Researcher: Which surface of the target does the binder cover? The target is the mRNA interferase MazF from Halobacteria, possibly one domain of it, and the binder is a nanobody.
Target sequence: MQVRRGDIVIVDLSPTKGSEQQGTNRPCVVIQNDVGNRNSPTTIIAPFTKQYNPDNTYPFEVEVLASNTSLNQDSVADLSQIRVVDINKGVKTNIGSVPSARMAKIDTAIKTSLGL
Starting binder sequence: QVQLQESGGGLVQAGGSLRLSCAASGRTLSNYLLGWFRQAPGKEREFVATISPSGDSPYYTDSVKGRFTISRDNAKNTVYLQMNSLKPDDTAVYYCAAFGINEDGKEVVVDLVYWGQGTQVTVSS

A model of the two together, with the target as the first chain:
């Protein structure tokens, strides 16, 4: 499977403590650059979470509306929860992409989350 | 219990058009994200188009934008893909899919995924 930066992907993010535990599949945005995505077995993602307060989001949260994406509800990309995942084992499928304007805000949120 | 059945595939000349349909049985999918995916010979399955439950928010991969139109008819429990200006590179098995996206606490989760069996689209030069 090949992924691109800005893709919305379904990822198994369950804790891997036992071989038979059911995972929790979550929509995530791919934030790794595409050189890495083509040449590495892993990528970097941030999960979507429930939009708690649309008038007061944290600097590391980027609002992504249901009207703007393939998600069926308003969500935030949580750039405080970035993770490395194996593309073939962890990424189940692509379901859409984040609009370019929202990716620019995601870029800023990544810098904020990492203290850059 | 849920079955997705694609139809409308076939052989078509480059520049031609096809309309794919995917009918769901066993459950109403009006609250599901629906989509079309494709797998060409020797390639991985790729996203083609998705459409929100309301039908108001379609999304397309770049290579089909402007040529393909996804739509849904919730009363008929059916999703469609209108494919215009077909190219040989569009040759693939086309799959429809349905995704249940819900909440678990603060987390957004995908709790149900259904796939169709696929329909072949072949575009001759």
């Amino acid at each position: 499977m090949q992924v691109r930066r800005g893709d919305i992907v379904i990822v198994d993010l369950s804790p891997t403590k036992g071989s038979e535990q059911q995972g929790t599949n979550r929509p995530c945005v791919v934030i790794q650059n595409d050189v890495g995505n083509r040449n590495s077995p892993t990528t970097i993602i941030a999960p979507f979470t429930k939009q708690y307060n649309p008038d007061n989001t944290y600097p590391f949260e980027v609002e992504v509306l249901a009207s703007n994406t393939s998600l069926n509800q308003d969500s935030v990309a949580d750039l405080s929860q970035i993770r490395v995942v194996d593309i073939n084992k962890g990424v189940k499928t692509n379901i859409g992409s984040v609009p370019s304007a929202r990716m620019a805000k995601i870029d800023t949120a990544i810098k904020t989350s990492l203290g850059l | 219990q849920v079955q997705l059945q694609e139809s409308g595939g076939g052989l078509v000349q480059a520049g031609g058009s096809l309309r794919l349909s995917c009918a769901a049985s066993g459950r109403t999918l009006s609250n599901y994200l629906l989509g079309w995916f494709r797998q060409a010979p020797g390639k991985e399955r790729e996203f083609v188009a998705t459409i929100s439950p309301s039908g108001d928010s379609p999304y397309y991969t770049d290579s089909v934008k402007g040529r393909f139109t996804i739509s849904r008819d919730n009363a008929k429990n059916t999703v469609y893909l209108q494919m215009n200006s077909l190219k040989p590179d569009d040759t693939a098995v086309y799959y429809c899919a349905a995704f249940g996206i819900n909440e678990d606490g603060k987390e957004v989760v995908v709790d149900l995924v259904y796939w169709g069996q696929g329909t072949q689209v072949t575009v001759s030069s």

Modeller: It covers a patch of strands and loops where nonpolar residues such as Ile10, Pro27, Phe48, Leu71 and Ile95 lie among polar and charged ones such as Arg26, Lys50, Asn72 and Gln73. MazF proteins are known as toxins that cut RNA. Numbering runs sequentially along each chain. Every structure here is predicted, and the binding outcomes are computed from those predicted interfaces, not measured.

In the starting model, the binder's long third loop (CDR3) does much of the work. Its Glu107 forms a salt bridge with the target's Arg26, its Val108 packs on Pro27, Phe48 and Thr49, and its Val110 pairs backbone to backbone with Asn25. From the first two loops, Leu33 and Thr50 reach Ile95, while Tyr59 reaches Thr69 and Ser70.

Researcher: Start in CDR3, then: glutamate 103 to tyrosine. Glu103 forms a salt bridge with the target's Lys50.

Modeller: Predicted affinity is much higher, and this candidate becomes the running best. Tyr103 gives up the salt bridge but still packs on the target's Lys50 and Gln73, and its side chain hydrogen-bonds to the backbone of Asp74. The likely reason is that a broad aromatic ring covers this patch better than a charged chain. The gain comes even though the binder's Ile101 loses its packing on Leu71 and Asn72.

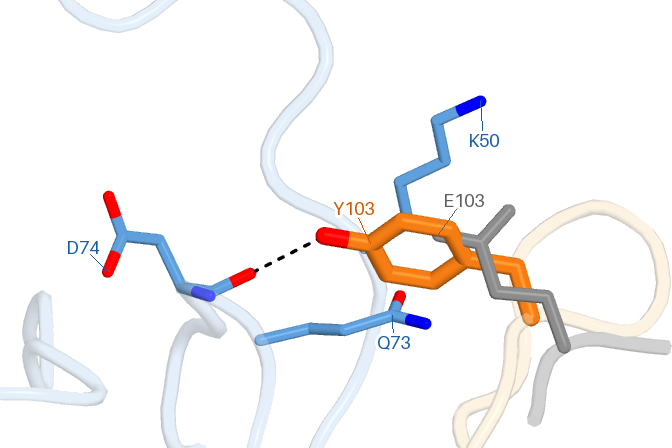
Glutamate 103 to tyrosine beside the target's Lys50, Gln73 and Asp74, with the old side chain gray, the new one orange and the target's residues blue. Dashes in these pictures mark polar contacts in a single prediction; only those that persist from model to model count as bonds in the text.

Researcher: Next, two changes in the same loop: isoleucine 101 to phenylalanine and valine 110 to isoleucine.

Modeller: Predicted affinity is essentially unchanged, so the running best stays. Phe101 packs on the target's Pro27, Leu71 and Asn72, but loses the backbone hydrogen bond to Asn72. Ile110 keeps its backbone pairing with Asn25 and packs on Ile10 and Pro27. Nearby, Tyr103 exchanges its packing on Lys50 and its bond to Asp74 for contacts with Asn72 and a backbone bond to Lys50. Gains and losses may simply offset each other.

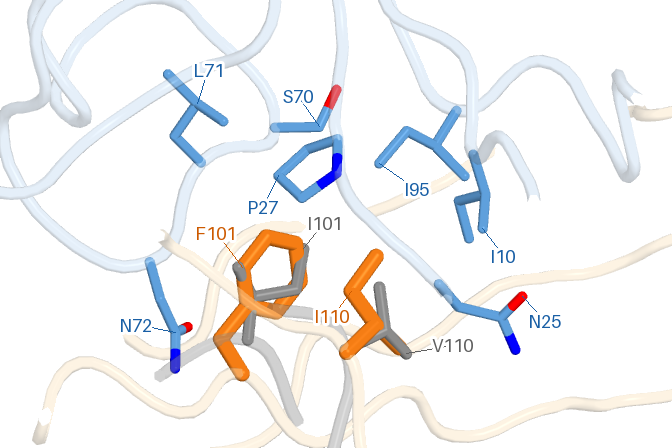
Valine 110 to isoleucine and isoleucine 101 to phenylalanine, near the target's Ile10, Pro27, Leu71 and Asn72.

Researcher: What about proline 53 to isoleucine, tyrosine 59 to isoleucine and glycine 105 to asparagine, all together?

Modeller: The set is predicted to be very harmful and is dropped. In the running best, Pro53 in CDR2 packs on the target's Asn72, Tyr59 hydrogen-bonds to Asp7 and packs on Gly96 and Ser97, and the backbone of Gly105 bonds to Tyr52. With the changes, the model finds no binding arrangement it can trust, so there are no new contacts to compare. Isoleucine cannot replace tyrosine's hydrogen bond, which may contribute, but the three changes cannot be separated.

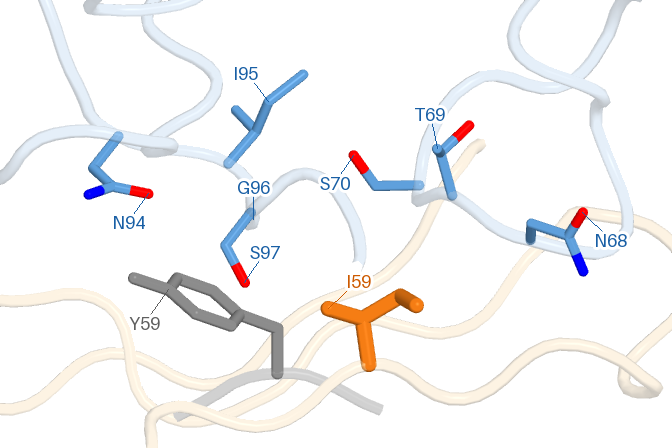
Tyrosine 59 to isoleucine, near the target's Ile95, Gly96 and Ser97.

Researcher: Now valine 108 to arginine alone. Val108 packs on the target's Pro27, Phe48 and Thr49, and its backbone bonds to Arg26 and Phe48.

Modeller: The modelled interface deteriorates, and the running best stands. Arg108 keeps no steady contact with the target, and the whole binder shifts. Thr50 loses its bond to the backbone of Ile95, and Leu33 loses its packing on Ser70; new contacts from Ser52 and Ser57 to Ser70 do not make up for this. A long, charged side chain is probably a poor match for a spot lined by Pro27 and Phe48.

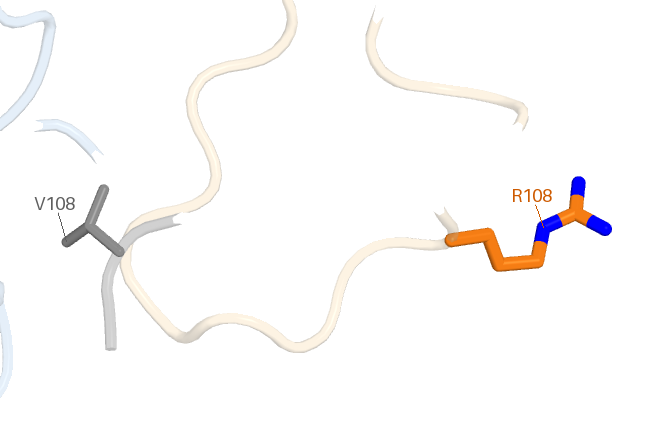
Valine 108 to arginine, with the old binder laid onto the new pose and no target residue close enough to be drawn.

Researcher: Try leucine 33 to glycine, tyrosine 103 to glutamate and valine 109 to leucine.

Modeller: Predicted affinity drops sharply, and the candidate goes no further. Leu33, in CDR1, had packed on the target's Ser70 and Ile95; Tyr103 had covered Lys50 and Gln73; Val109 had only light contact around Thr24 to Pro27. No reliable pose emerges afterwards. Glycine has no side chain with which to cover Ile95, a plausible part of the problem, but the blame cannot be divided among the three.

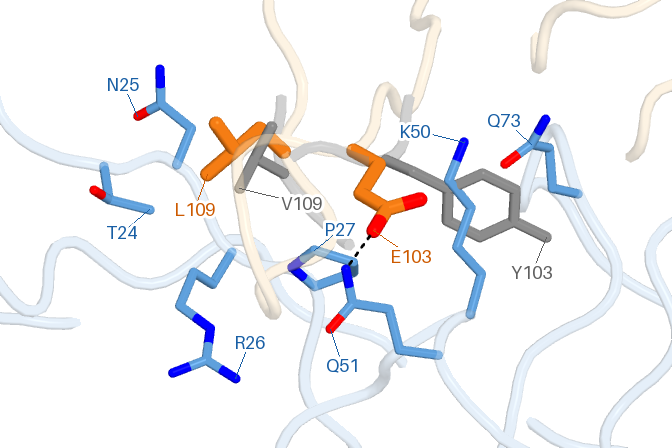
Tyrosine 103 to glutamate and valine 109 to leucine, near the target's Arg26, Lys50 and Gln73.

Researcher: Back to position 101, with isoleucine 101 to aspartate as the only change.

Modeller: It is predicted to be severely harmful, and the running best is kept. Ile101's one steady contact there is a backbone hydrogen bond to the target's Asn72. The model with Asp101 settles on no dependable pose. A negative charge probably sits badly near nonpolar Leu71 and Ile95, although the contacts themselves do not show why the loss is so large.

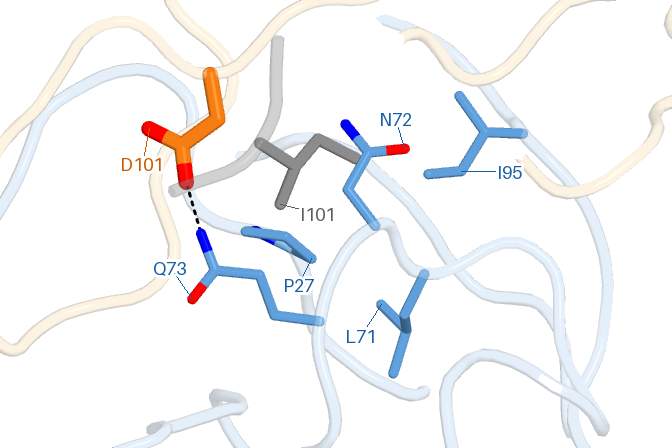
Isoleucine 101 to aspartate, near the target's Leu71, Asn72 and Ile95.

Researcher: And isoleucine 101 to histidine, which brings a ring instead of an acid?

Modeller: Again predicted affinity is far lower, and the change is not carried forward. As with aspartate, no trustworthy pose remains, so the fate of the backbone bond to the target's Asn72 cannot be read. Phenylalanine at 101 held level in the earlier pair, so the ring itself is unlikely to be the problem; histidine's polarity may be.

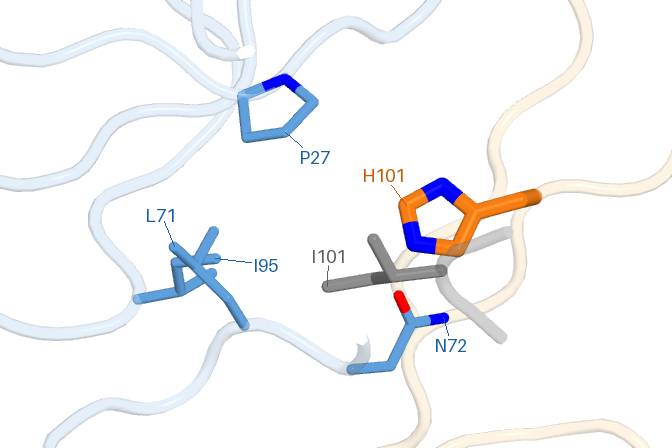
Isoleucine 101 to histidine, near the target's Pro27, Leu71, Asn72 and Ile95.

Researcher: Consider serine 57 to valine, glutamate 107 to aspartate and valine 108 to leucine as a set.

Modeller: Predicted affinity increases, and this candidate is the new running best. In CDR2, Val57 packs on the target's Asn68 and Thr69, where serine had bonded to the backbone of Ser67. Asp107 preserves the salt bridge with Arg26. Leu108 keeps both backbone bonds, to Arg26 and Phe48, and packs on Leu71 in place of Thr49. More nonpolar surface at 57 and 108 may help, but nothing here isolates either change.

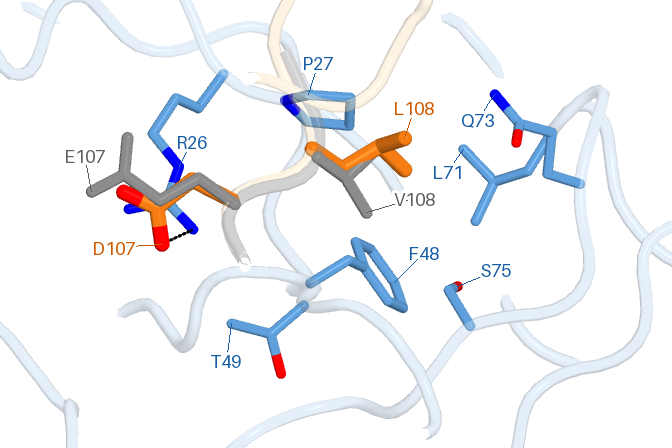
Valine 108 to leucine and glutamate 107 to aspartate, near the target's Arg26, Pro27, Phe48 and Leu71.

Researcher: On that background, isoleucine 101 to phenylalanine, this time by itself.

Modeller: The modelled interface improves, and the change is carried forward. Ile101 had packed on the target's Pro27; Phe101 packs on Pro27, Asn72 and Ile95. It retains the backbone bond to Asn72 but loses the one to Gln73. Tyr103 also gains a hydrogen bond to Ser75. The larger nonpolar ring probably covers more of this patch. The earlier pair containing the same change came out level, so its value seems to depend on its surroundings.

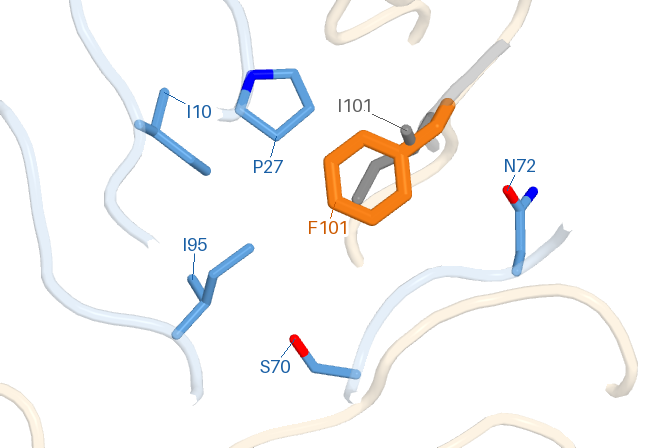
Isoleucine 101 to phenylalanine, near the target's Pro27, Asn72 and Ile95.

Researcher: Then tyrosine 103 to phenylalanine, which removes the hydroxyl that bonds to Ser75 and to the backbone of Asp74.

Modeller: That is predicted to be helpful, and Phe103 joins the running best. Both hydrogen bonds go, but the ring still packs on the target's Lys50 and Gln73 and adds Thr49. Phe101 also picks up Ile10, which the binder's Phe99 releases. It seems that packing by the aromatic ring matters more here than the hydroxyl's bonds.

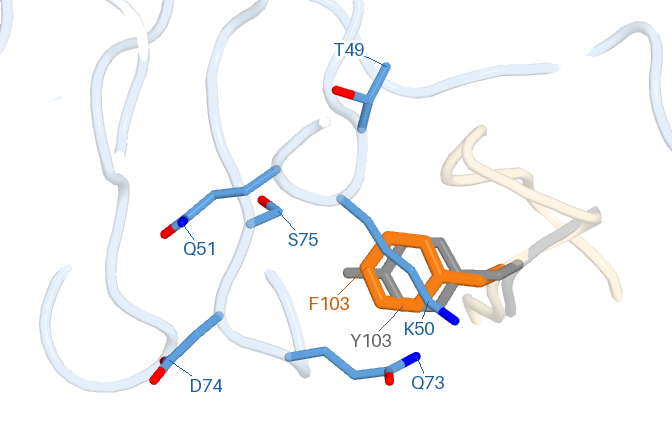
Tyrosine 103 to phenylalanine, near the target's Thr49, Lys50, Gln73 and Asp74.

Researcher: Lysine 106 pairs backbone to backbone with the target's Lys50. What does lysine 106 to asparagine do?

Modeller: It is predicted to be harmless but no better, so lysine stays. Asn106 keeps the same backbone pairing with Lys50 and packs on Thr49. Since the main contact comes from the backbone, the side chain is probably freer to vary.

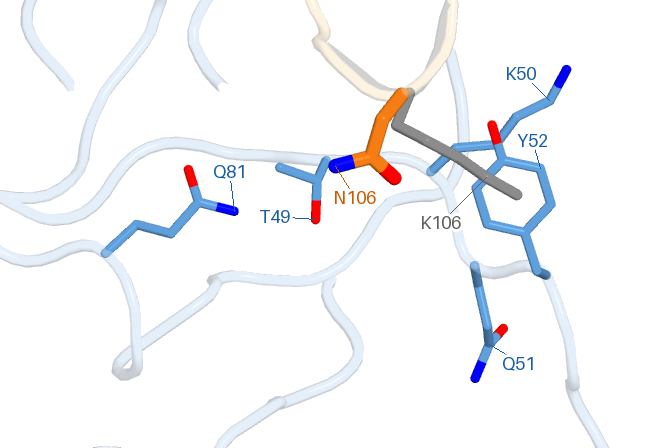
Lysine 106 to asparagine, near the target's Thr49 and Lys50.

Researcher: Would a larger ring work? Take phenylalanine 101 to tryptophan together with asparagine 102 to serine.

Modeller: Predicted affinity is much lower, and the running best holds. Trp101 still packs on the target's Leu71, Asn72 and Ile95, and its side chain bonds to Asn72, but it loses Ile10 and Pro27. Residue 102 has only slight contact with Gln73 either way. Tryptophan may be too bulky for this spot, though the paired change leaves that open and the contacts alone do not account for so large a fall.

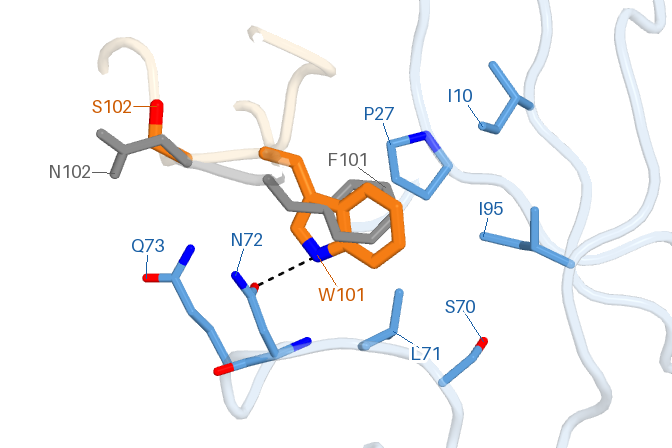
Phenylalanine 101 to tryptophan and asparagine 102 to serine, near the target's Ile10, Pro27, Asn72 and Gln73.

Researcher: Now smaller and more polar: tyrosine 59 to asparagine, phenylalanine 101 to threonine and asparagine 102 to glutamine.

Modeller: The modelled interface deteriorates badly, and none of the three is kept. Asn59 retains only Gly96, where tyrosine had also packed on the target's Asn94, Ile95 and Ser97 and bonded to Asp7. Thr101 keeps the backbone bonds to Asn72 and Gln73 and adds a side-chain bond to Asn72, yet loses all its packing. Losing two aromatic side chains is the likely cost, with no way to apportion it.

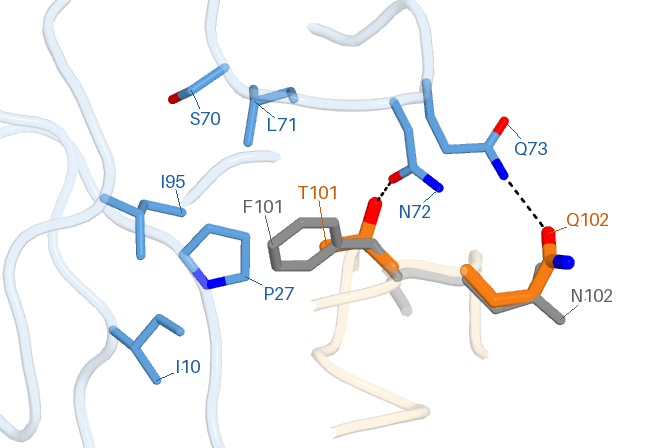
Phenylalanine 101 to threonine and asparagine 102 to glutamine, near the target's Ile10, Pro27, Asn72 and Gln73.

Researcher: Two positions further out: proline 53 to alanine with valine 113 to glutamate.

Modeller: Predicted affinity is higher, and the pair enters the running best. The changed residues' own contacts do not explain it: Ala53 loses the packing on the target's Asn72, and Glu113 only grazes Asn25. The differences lie elsewhere, as Phe101 now reaches Leu71, Asn102 bonds to Gln73 and Phe103 packs on Ser75, while Phe101's backbone bond to Asn72 disappears. Which change matters is unknown.

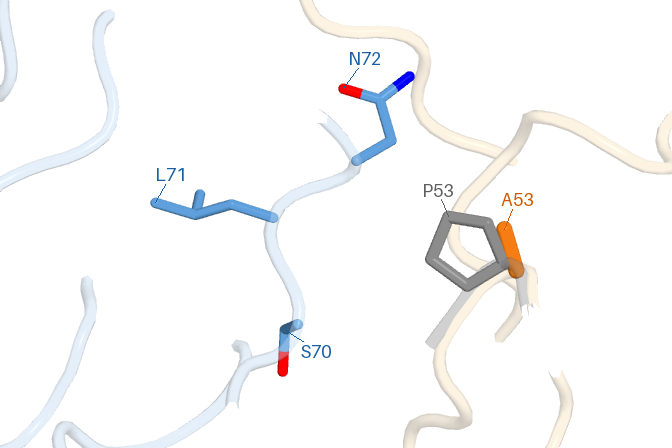
Proline 53 to alanine, near the target's Ser70, Leu71 and Asn72.

Researcher: Does position 103 accept a polar chain without a charge? Try phenylalanine 103 to glutamine.

Modeller: Predicted affinity decreases, so phenylalanine remains. Gln103 packs only on the target's Lys50, giving up Thr49, Gln73 and Ser75. Bonds from Asn31 to Asn72 and from Asn102 to Gln73 vanish too. Glutamine lacks the flat nonpolar ring that probably makes phenylalanine suit this patch.

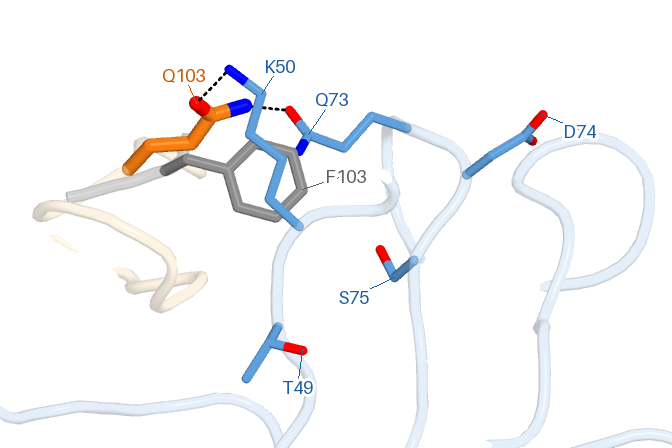
Phenylalanine 103 to glutamine, near the target's Thr49, Lys50, Gln73 and Ser75.

Researcher: Next, leucine 33 to isoleucine and phenylalanine 101 to proline.

Modeller: This pair is predicted to be strongly harmful and is rejected. Ile33 still packs on the target's Ile95 but loses Ser70. Pro101 merely brushes Asn72, where phenylalanine had packed on Ile10, Pro27, Leu71, Asn72 and Ile95. The pose shifts, and Thr50 loses its bond to Ile95's backbone. Proline's smaller side chain probably leaves much of the patch uncovered, but the effect of isoleucine 33 is not isolated.

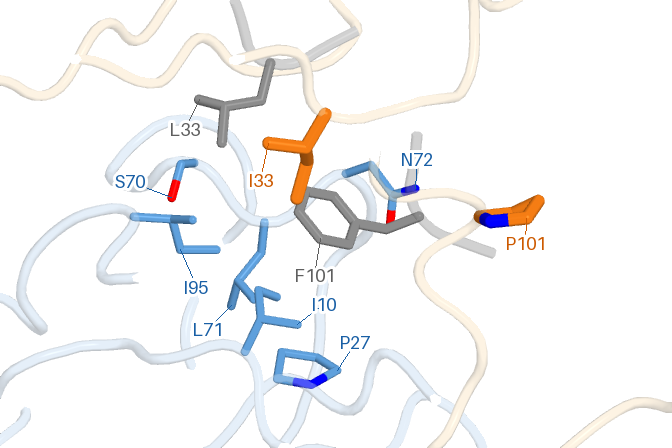
Phenylalanine 101 to proline and leucine 33 to isoleucine, near the target's Ile10, Pro27, Leu71 and Ile95.

Researcher: Lysine 106 now also forms a salt bridge with the target's Asp78. How does lysine 106 to arginine fare?

Modeller: Predicted affinity stays about the same, and lysine is retained. Arg106 loses the salt bridge and the packing on Thr49, but its side chain bonds to the backbones of Lys50 and Gln51 and packs on Tyr52. The backbone pairing with Lys50 persists, so one set of side-chain contacts appears to stand in for the other.

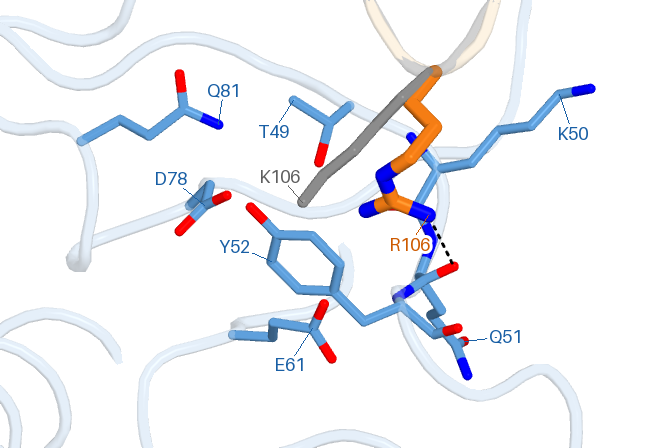
Lysine 106 to arginine, near the target's Thr49, Lys50, Gln51 and Asp78.

Researcher: And tyrosine 59 to aspartate with phenylalanine 101 to arginine?

Modeller: Predicted affinity falls steeply, and the running best is unchanged. Tyr59 had packed on the target's Ile95, Gly96 and Ser97, and Phe101 on the nonpolar patch around Pro27 and Leu71. The model offers no credible pose with the two charged replacements. Charges probably suit these largely nonpolar contacts poorly, but the two effects cannot be told apart.

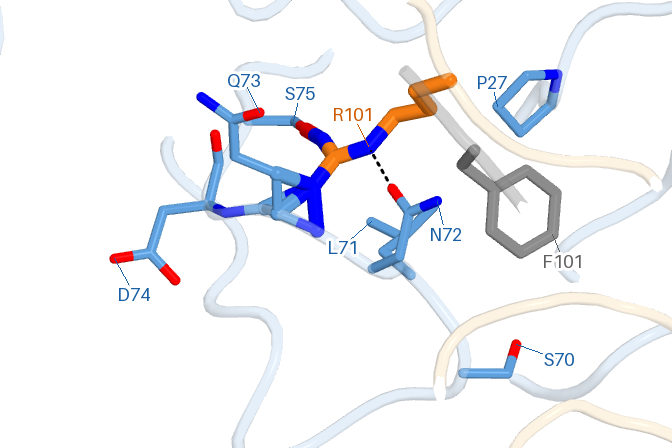
Phenylalanine 101 to arginine, near the target's Pro27, Leu71, Asn72 and Gln73.

Researcher: Which candidate is the overall best?

Modeller: The one that adds alanine 53 and glutamate 113, with predicted affinity far above the starting design's.
Final binder sequence: QVQLQESGGGLVQAGGSLRLSCAASGRTLSNYLLGWFRQAPGKEREFVATISASGDVPYYTDSVKGRFTISRDNAKNTVYLQMNSLKPDDTAVYYCAAFGFNFDGKDLVVDLEYWGQGTQVTVSS

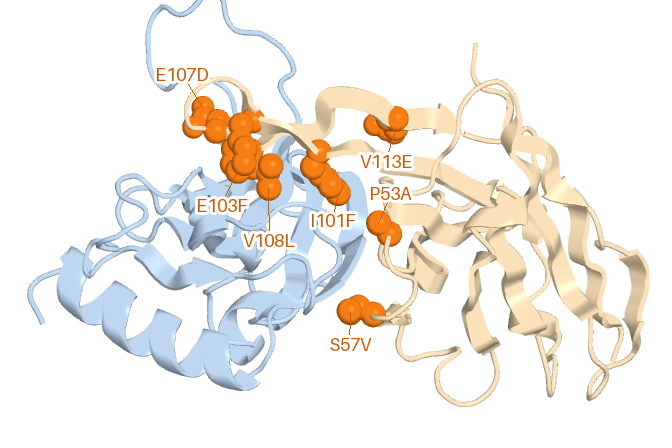
The whole final complex, with the target pale blue, the binder pale orange and the side chains that differ from the start shown as orange spheres.

Researcher: So what does this target want from a binder?

Modeller: The predictions favor phenylalanine at 101, packed among the target's Ile10, Pro27, Leu71, Asn72 and Ile95. Aspartate and histidine fail there in place of isoleucine; tryptophan, threonine, proline and arginine appear only in losing combinations. At 103, over Thr49, Lys50 and Gln73, they favor an aromatic ring, with phenylalanine ahead of tyrosine and glutamine worse.

At 108, a nonpolar side chain suits Pro27 and Phe48, while arginine does not; leucine's advantage over valine is untested alone. An acid at 107 keeps the salt bridge with Arg26. Tyrosine at 59 and leucine at 33 look worth keeping for their contacts around Ile95, though their replacements were only tried alongside other changes. So does Thr50, whose bond to Ile95's backbone is lost in both shifted poses. Position 106 is tolerant: lysine, asparagine and arginine come out level, all keeping the backbone pairing with Lys50.

What the predictions advise against is placing charged or small polar side chains in the nonpolar patch, or giving up aromatic packing to gain a hydrogen bond.